# Substitutions in a minibinder against Halogranum phasin

The target was a phasin protein from Halogranum.

Target sequence: MSETSNPFAQMFEMQRRSMEQSQKLFHQSLDFQKQSVKLFRDSMQSQKSVQQKGMDVSQTAVEAYLDMLEATVPGDEKAYDNLHEAVADQFEAFHDVNEESWAALQETLEENGDAYDEFVDQYAEYVDDSVDAYVQALGQFEEQTEAVTVELDE

Starting binder sequence: MKKIIKILGRFTIDIILNESEKIAEKLEKLAKKTKNPKVRRALLNLARQTRQQGFFAALIVYRIDKKLI

Co-folded model of the target and the binder:
Amino acid sequence: MSETSNPFAQMFEMQRRSMEQSQKLFHQSLDFQKQSVKLFRDSMQSQKSVQQKGMDVSQTAVEAYLDMLEATVPGDEKAYDNLHEAVADQFEAFHDVNEESWAALQETLEENGDAYDEFVDQYAEYVDDSVDAYVQALGQFEEQTEAVTVELDE
Amino acid sequence: MKKIIKILGRFTIDIILNESEKIAEKLEKLAKKTKNPKVRRALLNLARQTRQQGFFAALIVYRIDKKLI
Repeated sequence: MSETSNPFAQMFEMQRRSMEQSQKLFHQSLDFQKQSVKLFRDSMQSQKSVQQKGMDVSQTAVEAYLDMLEATVPGDEKAYDNLHEAVADQFEAFHDVNEESWAALQETLEENGDAYDEFVDQYAEYVDDSVDAYVQALGQFEEQTEAVTVELDE
Repeated sequence: MKKIIKILGRFTIDIILNESEKIAEKLEKLAKKTKNPKVRRALLNLARQTRQQGFFAALIVYRIDKKLI
């Protein structure tokens, strides 16, 4: 007896798993960044910001939506390939802007040594708070998806 | 089928916007704790940029949903 025989439940589960995997990668990446900052003051220059990592989660959500759309709305394979490429291009543009802004912040911090020390001390708290917010957001998504799946199964 | 796709699109938009707003709020909180005015300004600019990019990412989903549905 398979709980996955309901195609709507399968679609919601696929999206949920993609978001869970993305959240795990986000969490692990932020934990690594936090530890790196404590050990090496310059390590932040070589890593994506929390903002950029959050945008990766957003891209994953869009890609999961496209995958579900492709599975449920028959269409030209090239049209869906073009949509995936357009999404990737747009998020790459977002990342280019984010990288520039992050680099500008790092340059400003290096010009002001006291500000750098203050930022490093407070950045770890910012990372912890951001991880907590993402865990809460994923939990809300899981609750809403589960509620809709139960309603559709009736 | 159409109903489920709209529901999935709405969830995706909500995740993007909620994520963006929470990151921006925390950047603003960090900016308030920052004494250096140049650093504070940079953090506030990052917060504004975060909200803008979240809005545009959500628009991607909205436009795809409208075009295909």

All structures and changes in binding described here came from computation, not from measurement.

## Step 1: Ile7 to valine, Leu27 to histidine

The starting binder, the first reference, received valine in place of Ile7 and histidine in place of Leu27. Computed binding went down. Both sat in helix 1, where Ile7 had no stable target contact and Leu27 lay against target Tyr126. The variant could not be placed reliably, but the more polar histidine may have spoiled a hydrophobic contact.

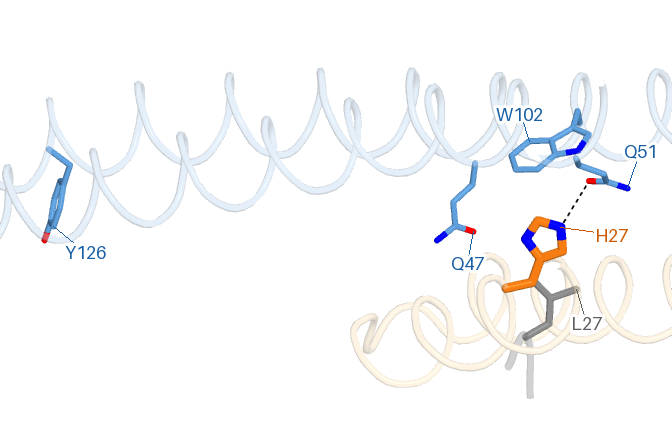
Histidine (orange) in place of binder Leu27 (gray), with target Gln47, Gln51, Trp102 and Tyr126 in blue. Throughout, dashed lines are the polar contacts of just the one model drawn; the discussion ignores those that don't recur across predictions.

## Step 2: Gly9 to lysine, Leu46 to valine

With lysine in place of Gly9 and valine in place of Leu46, predicted binding was about the same. Lys9, in helix 1, leaned on target Tyr65, while position 46, in helix 2, traded target Ser101 for Trp102. The binder shifted, apparently balancing gains against losses, and neither substitution was kept.

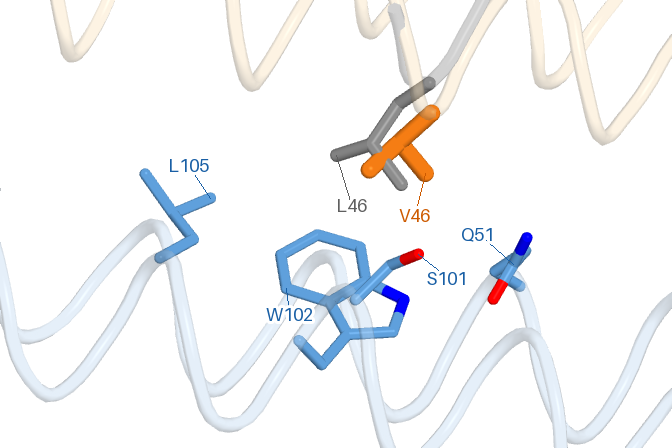
Valine in place of binder Leu46, near target Gln51, Ser101, Trp102 and Leu105.

## Step 3: Ile23 to leucine, Gln53 to asparagine

Leucine in place of Ile23 and asparagine in place of Gln53 sharply reduced predicted binding. Ile23 had only grazed the target, whereas Gln53, in helix 2, had touched target Met55 and Phe94 and hydrogen-bonded to Asn98 and the Phe94 backbone. No dependable complex emerged; the shorter asparagine perhaps could not reach those partners.

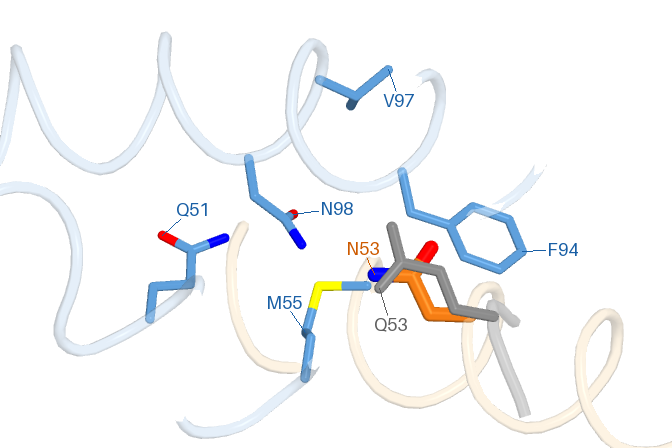
Asparagine in place of binder Gln53, with target Met55, Phe94 and Asn98.

## Step 4: Leu46 to asparagine, Phe56 to methionine

Helix 2 received asparagine in place of Leu46 and methionine in place of Phe56. Computed binding went up greatly. Leu46 had rested on target Ser101, but Asn46 hydrogen-bonded to target Gln51, pairing two amides. Met56 retained the contact with target Phe94, which its flexible chain may have fitted more easily.

The binder also shifted: its Ile23, Lys26 and Leu30 gained contacts with target Gly54, Gln47 and Phe40, respectively, while contacts with target Asn112, Ala115 and Phe119 were lost. Neither substitution could be credited alone, and both entered the new reference.

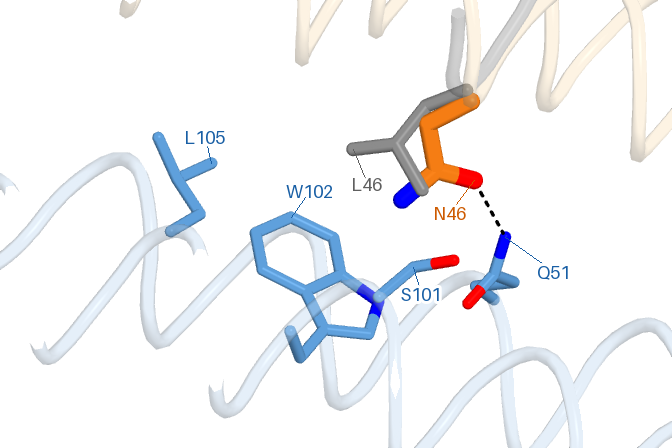
Asparagine in place of binder Leu46, beside target Gln51, Ser101 and Trp102.

## Step 5: Ser20 to glutamine, Ile64 to leucine

Glutamine in place of Ser20 and leucine in place of Ile64 improved predicted binding. Ser20, in helix 1, had lacked a steady partner, but the longer glutamine hydrogen-bonded to target Ser58 and the backbone of target Gly54. Leu64, in helix 2, met target Tyr65, Leu66 and Leu83 just as isoleucine had. The added hydrogen bonds offered the likelier explanation, though they were not tested separately. This variant became the reference.

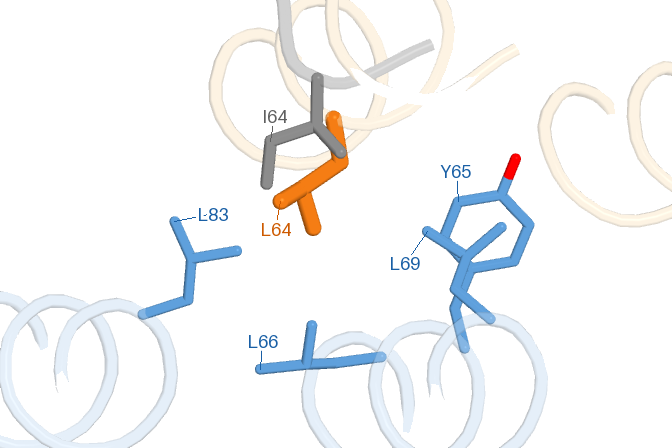
Leucine in place of binder Ile64, among target Tyr65, Leu66, Leu69 and Leu83.

## Step 6: Ile16 to serine, Leu30 to glutamate

Helix 1 took serine in place of Ile16 and glutamate in place of Leu30, and computed binding fell steeply. Ile16 had covered target Ser58, and Leu30 had nestled among target Phe40, Ser43, Met44 and Gln47. The variant's position was uncertain. Either lost bulk at 16 or a negative charge in a partly hydrophobic site could have been responsible.

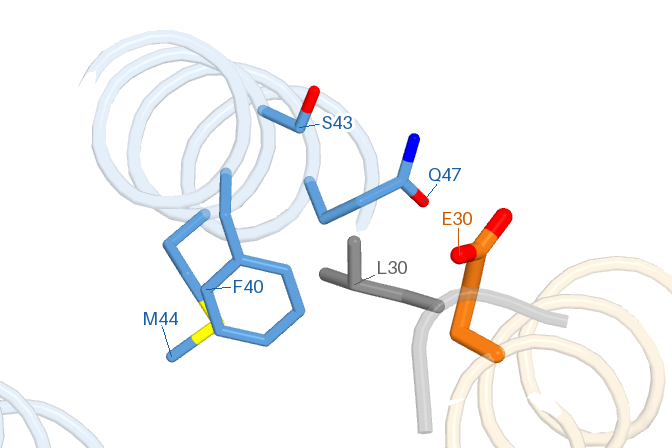
Glutamate in place of binder Leu30, overlaid on the reference pose with target Phe40, Ser43, Met44 and Gln47.

## Step 7: Asn36 to serine, Asn46 to leucine

Serine in place of Asn36 and leucine in place of Asn46 left predicted binding essentially unchanged. In the binder's loop, Ser36 hydrogen-bonded to target Asn112, which asparagine had only brushed. Leu46 exchanged the hydrogen bond to target Gln51 for contacts with Ser101 and Trp102. Asn46 thus seemed dispensable, at least alongside Ser36. The reference was retained.

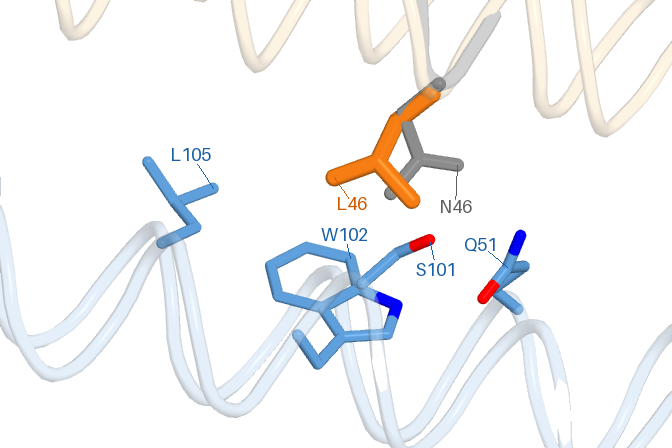
Leucine in place of binder Asn46, with target Gln51, Ser101 and Trp102.

## Step 8: Gln49 to isoleucine, Asp65 to histidine

With isoleucine in place of Gln49 and histidine in place of Asp65, both in helix 2, predicted binding was greatly reduced. Ile49 still touched target Val97 but could not reproduce glutamine's hydrogen bond to target Asn98, and binder Gln20 lost its bond to target Gly54. These losses may have outweighed gains that included a hydrogen bond from His65 to target Tyr65.

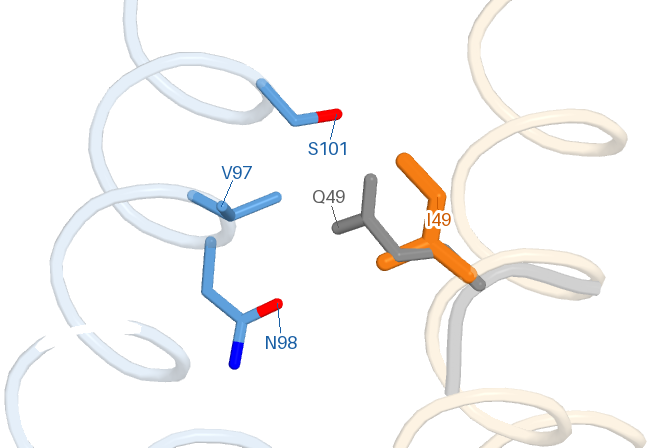
Isoleucine in place of binder Gln49, facing target Val97, Asn98 and Ser101.

## Step 9: Ile5 to tyrosine, Asp65 to histidine

Tyrosine in place of Ile5 accompanied histidine in place of Asp65. Computed binding stayed about level, and neither was kept. Ile5, in helix 1, had lain against target Tyr65 and Met68; tyrosine spread across Met68, Leu69, Thr72 and Val73, hydrogen-bonding to Thr72. His65 again bonded to target Tyr65. The extra contacts brought no evident benefit, but tolerance of His65 here suggested that Ile49 had caused the drop in step 8.

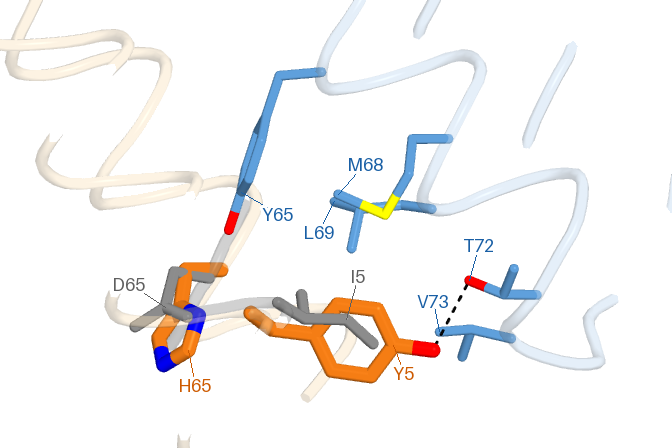
Tyrosine in place of binder Ile5 and histidine in place of Asp65, with target Tyr65, Met68 and Thr72.

## Step 10: Ile16 to methionine, Ile60 to valine

Methionine in place of Ile16 and valine in place of Ile60 sent computed binding far down. The isoleucines, one on each helix, had contacted target Ser58 and Gln90, respectively. No trustworthy arrangement was found, so a poorly fitting methionine or an overly short valine remained only possibilities.

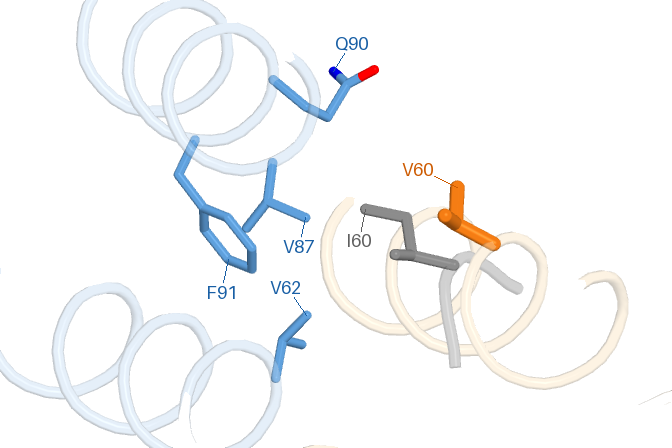
Valine in place of binder Ile60, overlaid on the reference pose with target Val62, Val87, Gln90 and Phe91.

## Step 11: Ile15 to leucine, Ile16 to serine

Helix 1 received leucine in place of Ile15 and serine in place of Ile16. Predicted binding dropped sharply, and the complex could not be modelled with confidence. Because Ile15 had no persistent target contact in the reference, suspicion fell on removing the hydrophobic bulk of Ile16 from target Ser58.

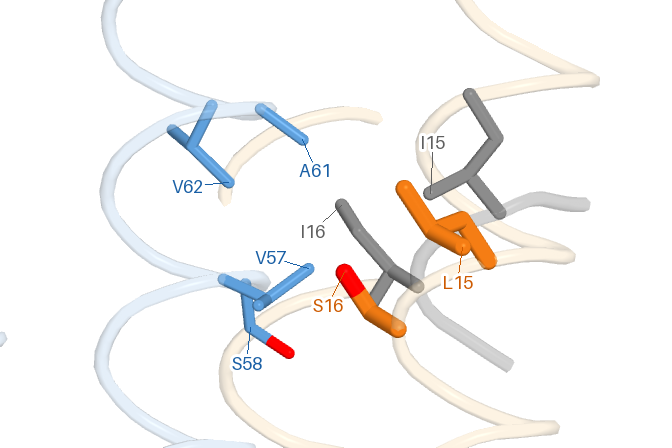
Leucine in place of binder Ile15 and serine in place of Ile16, near target Val57, Ser58 and Ala61.

## Step 12: Leu8 to isoleucine, Ala57 to valine

Isoleucine in place of Leu8 and valine in place of Ala57 strongly reduced predicted binding. Ile8, in helix 1, added target Tyr65 to its Met68 contact, and Val57, in helix 2, added target Phe94 to Phe91. However, binder Gln20, Ile23 and Leu30 each lost a contact. The beta-branched side chains may have nudged helix 1 out of position.

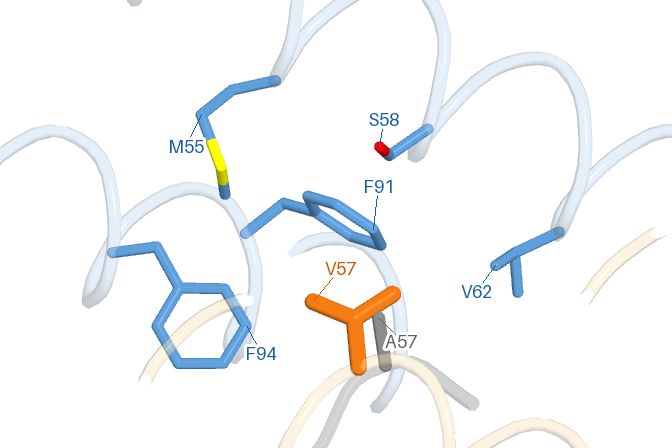
Valine in place of binder Ala57, among target Met55, Phe91 and Phe94.

## Step 13: Met1 to proline, Asn46 to serine

With proline in place of Met1 and serine in place of Asn46, computed binding went down markedly. The binder's first residue lost only a faint contact with target Thr72. Ser46 scarcely reached target Gln51, and perhaps supplied neither asparagine's hydrogen bond nor the nonpolar surface of leucine or valine.

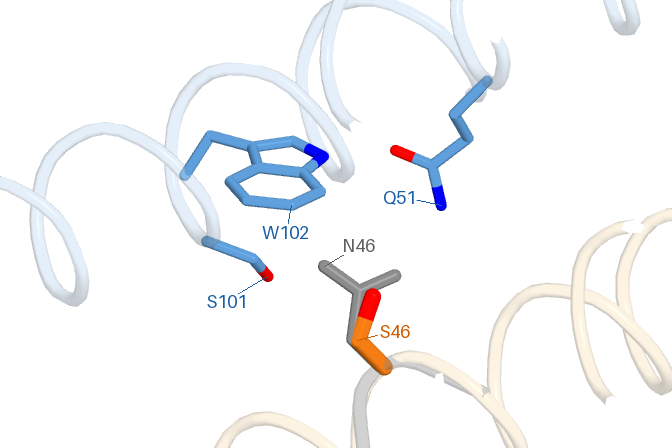
Serine in place of binder Asn46, near target Gln51, Ser101 and Trp102.

## Step 14: Leu27 and Thr50 to isoleucine

Isoleucine in place of both Leu27 and Thr50 greatly lowered predicted binding. Leu27 had rested against target Trp102, and Thr50, in helix 2, had hydrogen-bonded to target Gln51. The new contacts were uncertain, but losing the hydroxyl at 50 or moving the branch at 27 could have disrupted this region.

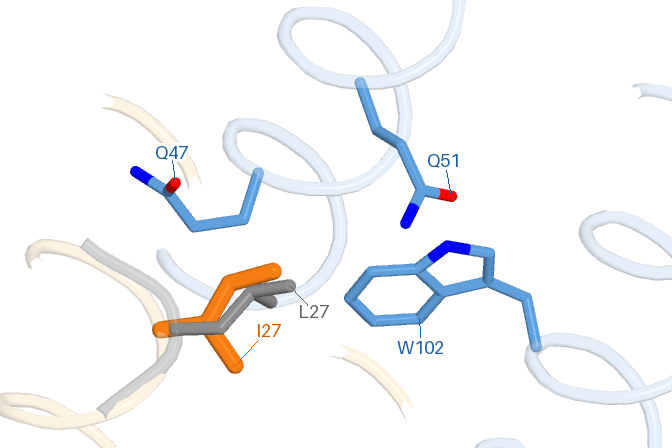
Isoleucine in place of binder Leu27, overlaid on the reference pose with target Gln47, Gln51 and Trp102.

## Step 15: Ile16 to threonine, Leu68 to arginine

The binder took threonine in place of Ile16 and arginine in place of Leu68. Computed binding fell far below the reference, with no reliable placement. Threonine offered target Ser58 less nonpolar surface, while arginine put a charge at the end of helix 2, where leucine had met target Leu69 and Tyr80. Either might have been costly.

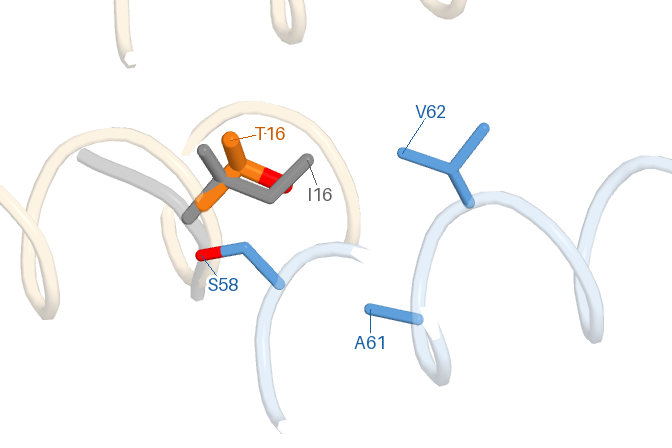
Threonine in place of binder Ile16, overlaid on the reference pose with target Ser58, Ala61 and Val62.

## Step 16: Ile5 to phenylalanine, Leu64 to tyrosine

Phenylalanine in place of Ile5 and tyrosine in place of Leu64 reduced predicted binding severely, leaving the binder's orientation unresolved. Position 5 had accepted an aromatic ring in step 9. The likelier problem was therefore crowding by Tyr64, where leucine had fitted among target Tyr65, Leu66 and Leu83.

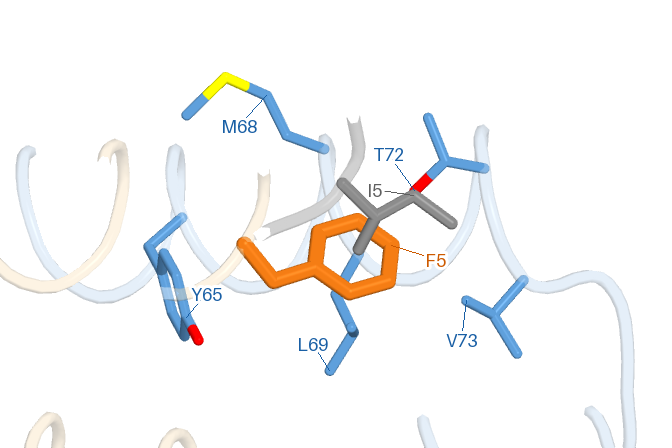
Phenylalanine in place of binder Ile5, beside target Tyr65, Met68 and Leu69.

## Step 17: Glu19 to tyrosine, Gln20 to glycine

With tyrosine in place of Glu19 and glycine in place of Gln20, computed binding went down. Position 19 switched from target Gly54 to Val57, and glycine gave up the hydrogen bonds to target Gly54 and Ser58. That loss, with glycine's tendency to loosen helices, plausibly explained the decline.

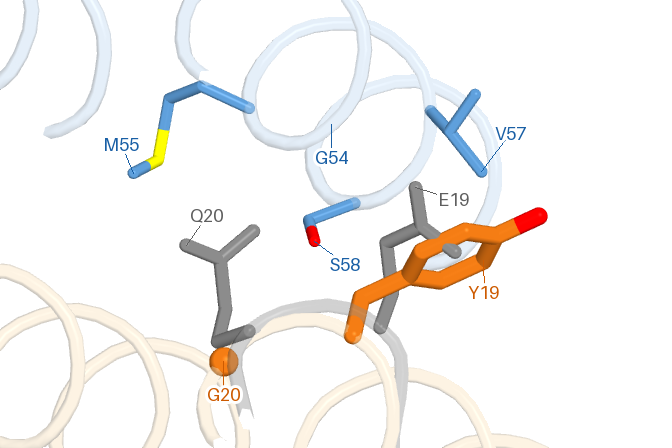
Tyrosine in place of binder Glu19 and glycine in place of Gln20, with target Gly54, Val57 and Ser58.

## Step 18: Lys26 to glutamine, Leu30 to lysine

Glutamine in place of Lys26 and lysine in place of Leu30 made little difference to predicted binding, and the reference stood. Gln26 hydrogen-bonded to target Gln47, which Lys26 had simply touched. Lys30 kept leucine's contacts with target Met44 and Gln47 but lost Phe40 and Ser43. Its long hydrocarbon stem may have partly stood in for leucine.

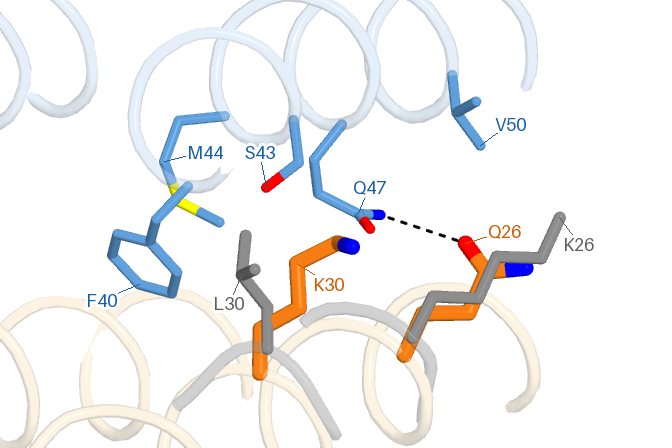
Glutamine in place of binder Lys26 and lysine in place of Leu30, with target Phe40, Met44 and Gln47.

## The resulting design and the target's preferences

The best design was the reference from step 5, carrying Gln20, Asn46, Met56 and Leu64. Its predicted binding was greatly improved over the start, and its interface was modelled with confidence.

Final binder sequence: MKKIIKILGRFTIDIILNEQEKIAEKLEKLAKKTKNPKVRRALLNNARQTRQQGFMAALIVYRLDKKLI

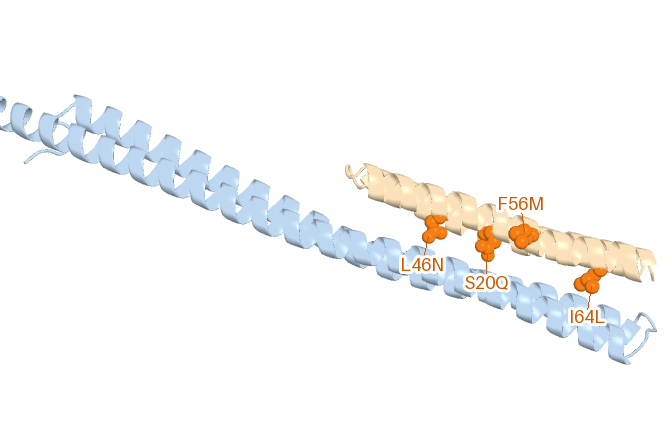
The whole final complex, with the target pale blue, the binder pale orange and side chains that differ from the start as orange spheres.

Because substitutions came in pairs, preferences at single positions remained inferences. The predictions favored aliphatic side chains along both binder helices: Ile16 against target Ser58, Leu27 against target Trp102, a small Ala57 against target Phe91, Ile60 against target Gln90, and Leu64 and Leu68 in the patch around target Leu66 and Leu69. Flexible Met56 accompanied them, beside target Phe94.

They also favored neutral hydrogen-bonding groups with sufficient reach: Gln20 for target Gly54 and Ser58, Gln49 and Gln53 for target Asn98, and Thr50 for target Gln51. Binder position 46 accepted asparagine or an aliphatic residue, while 5 tolerated tyrosine, 26 glutamine and 30 lysine.

The predictions disfavored variants that replaced Ile16, shortened or removed those glutamines, enlarged positions 57 or 64, or carried Glu30, Ser46 or Arg68. Added contacts alone did not ensure better computed binding; side-chain shape and matched polar partners appeared to matter more.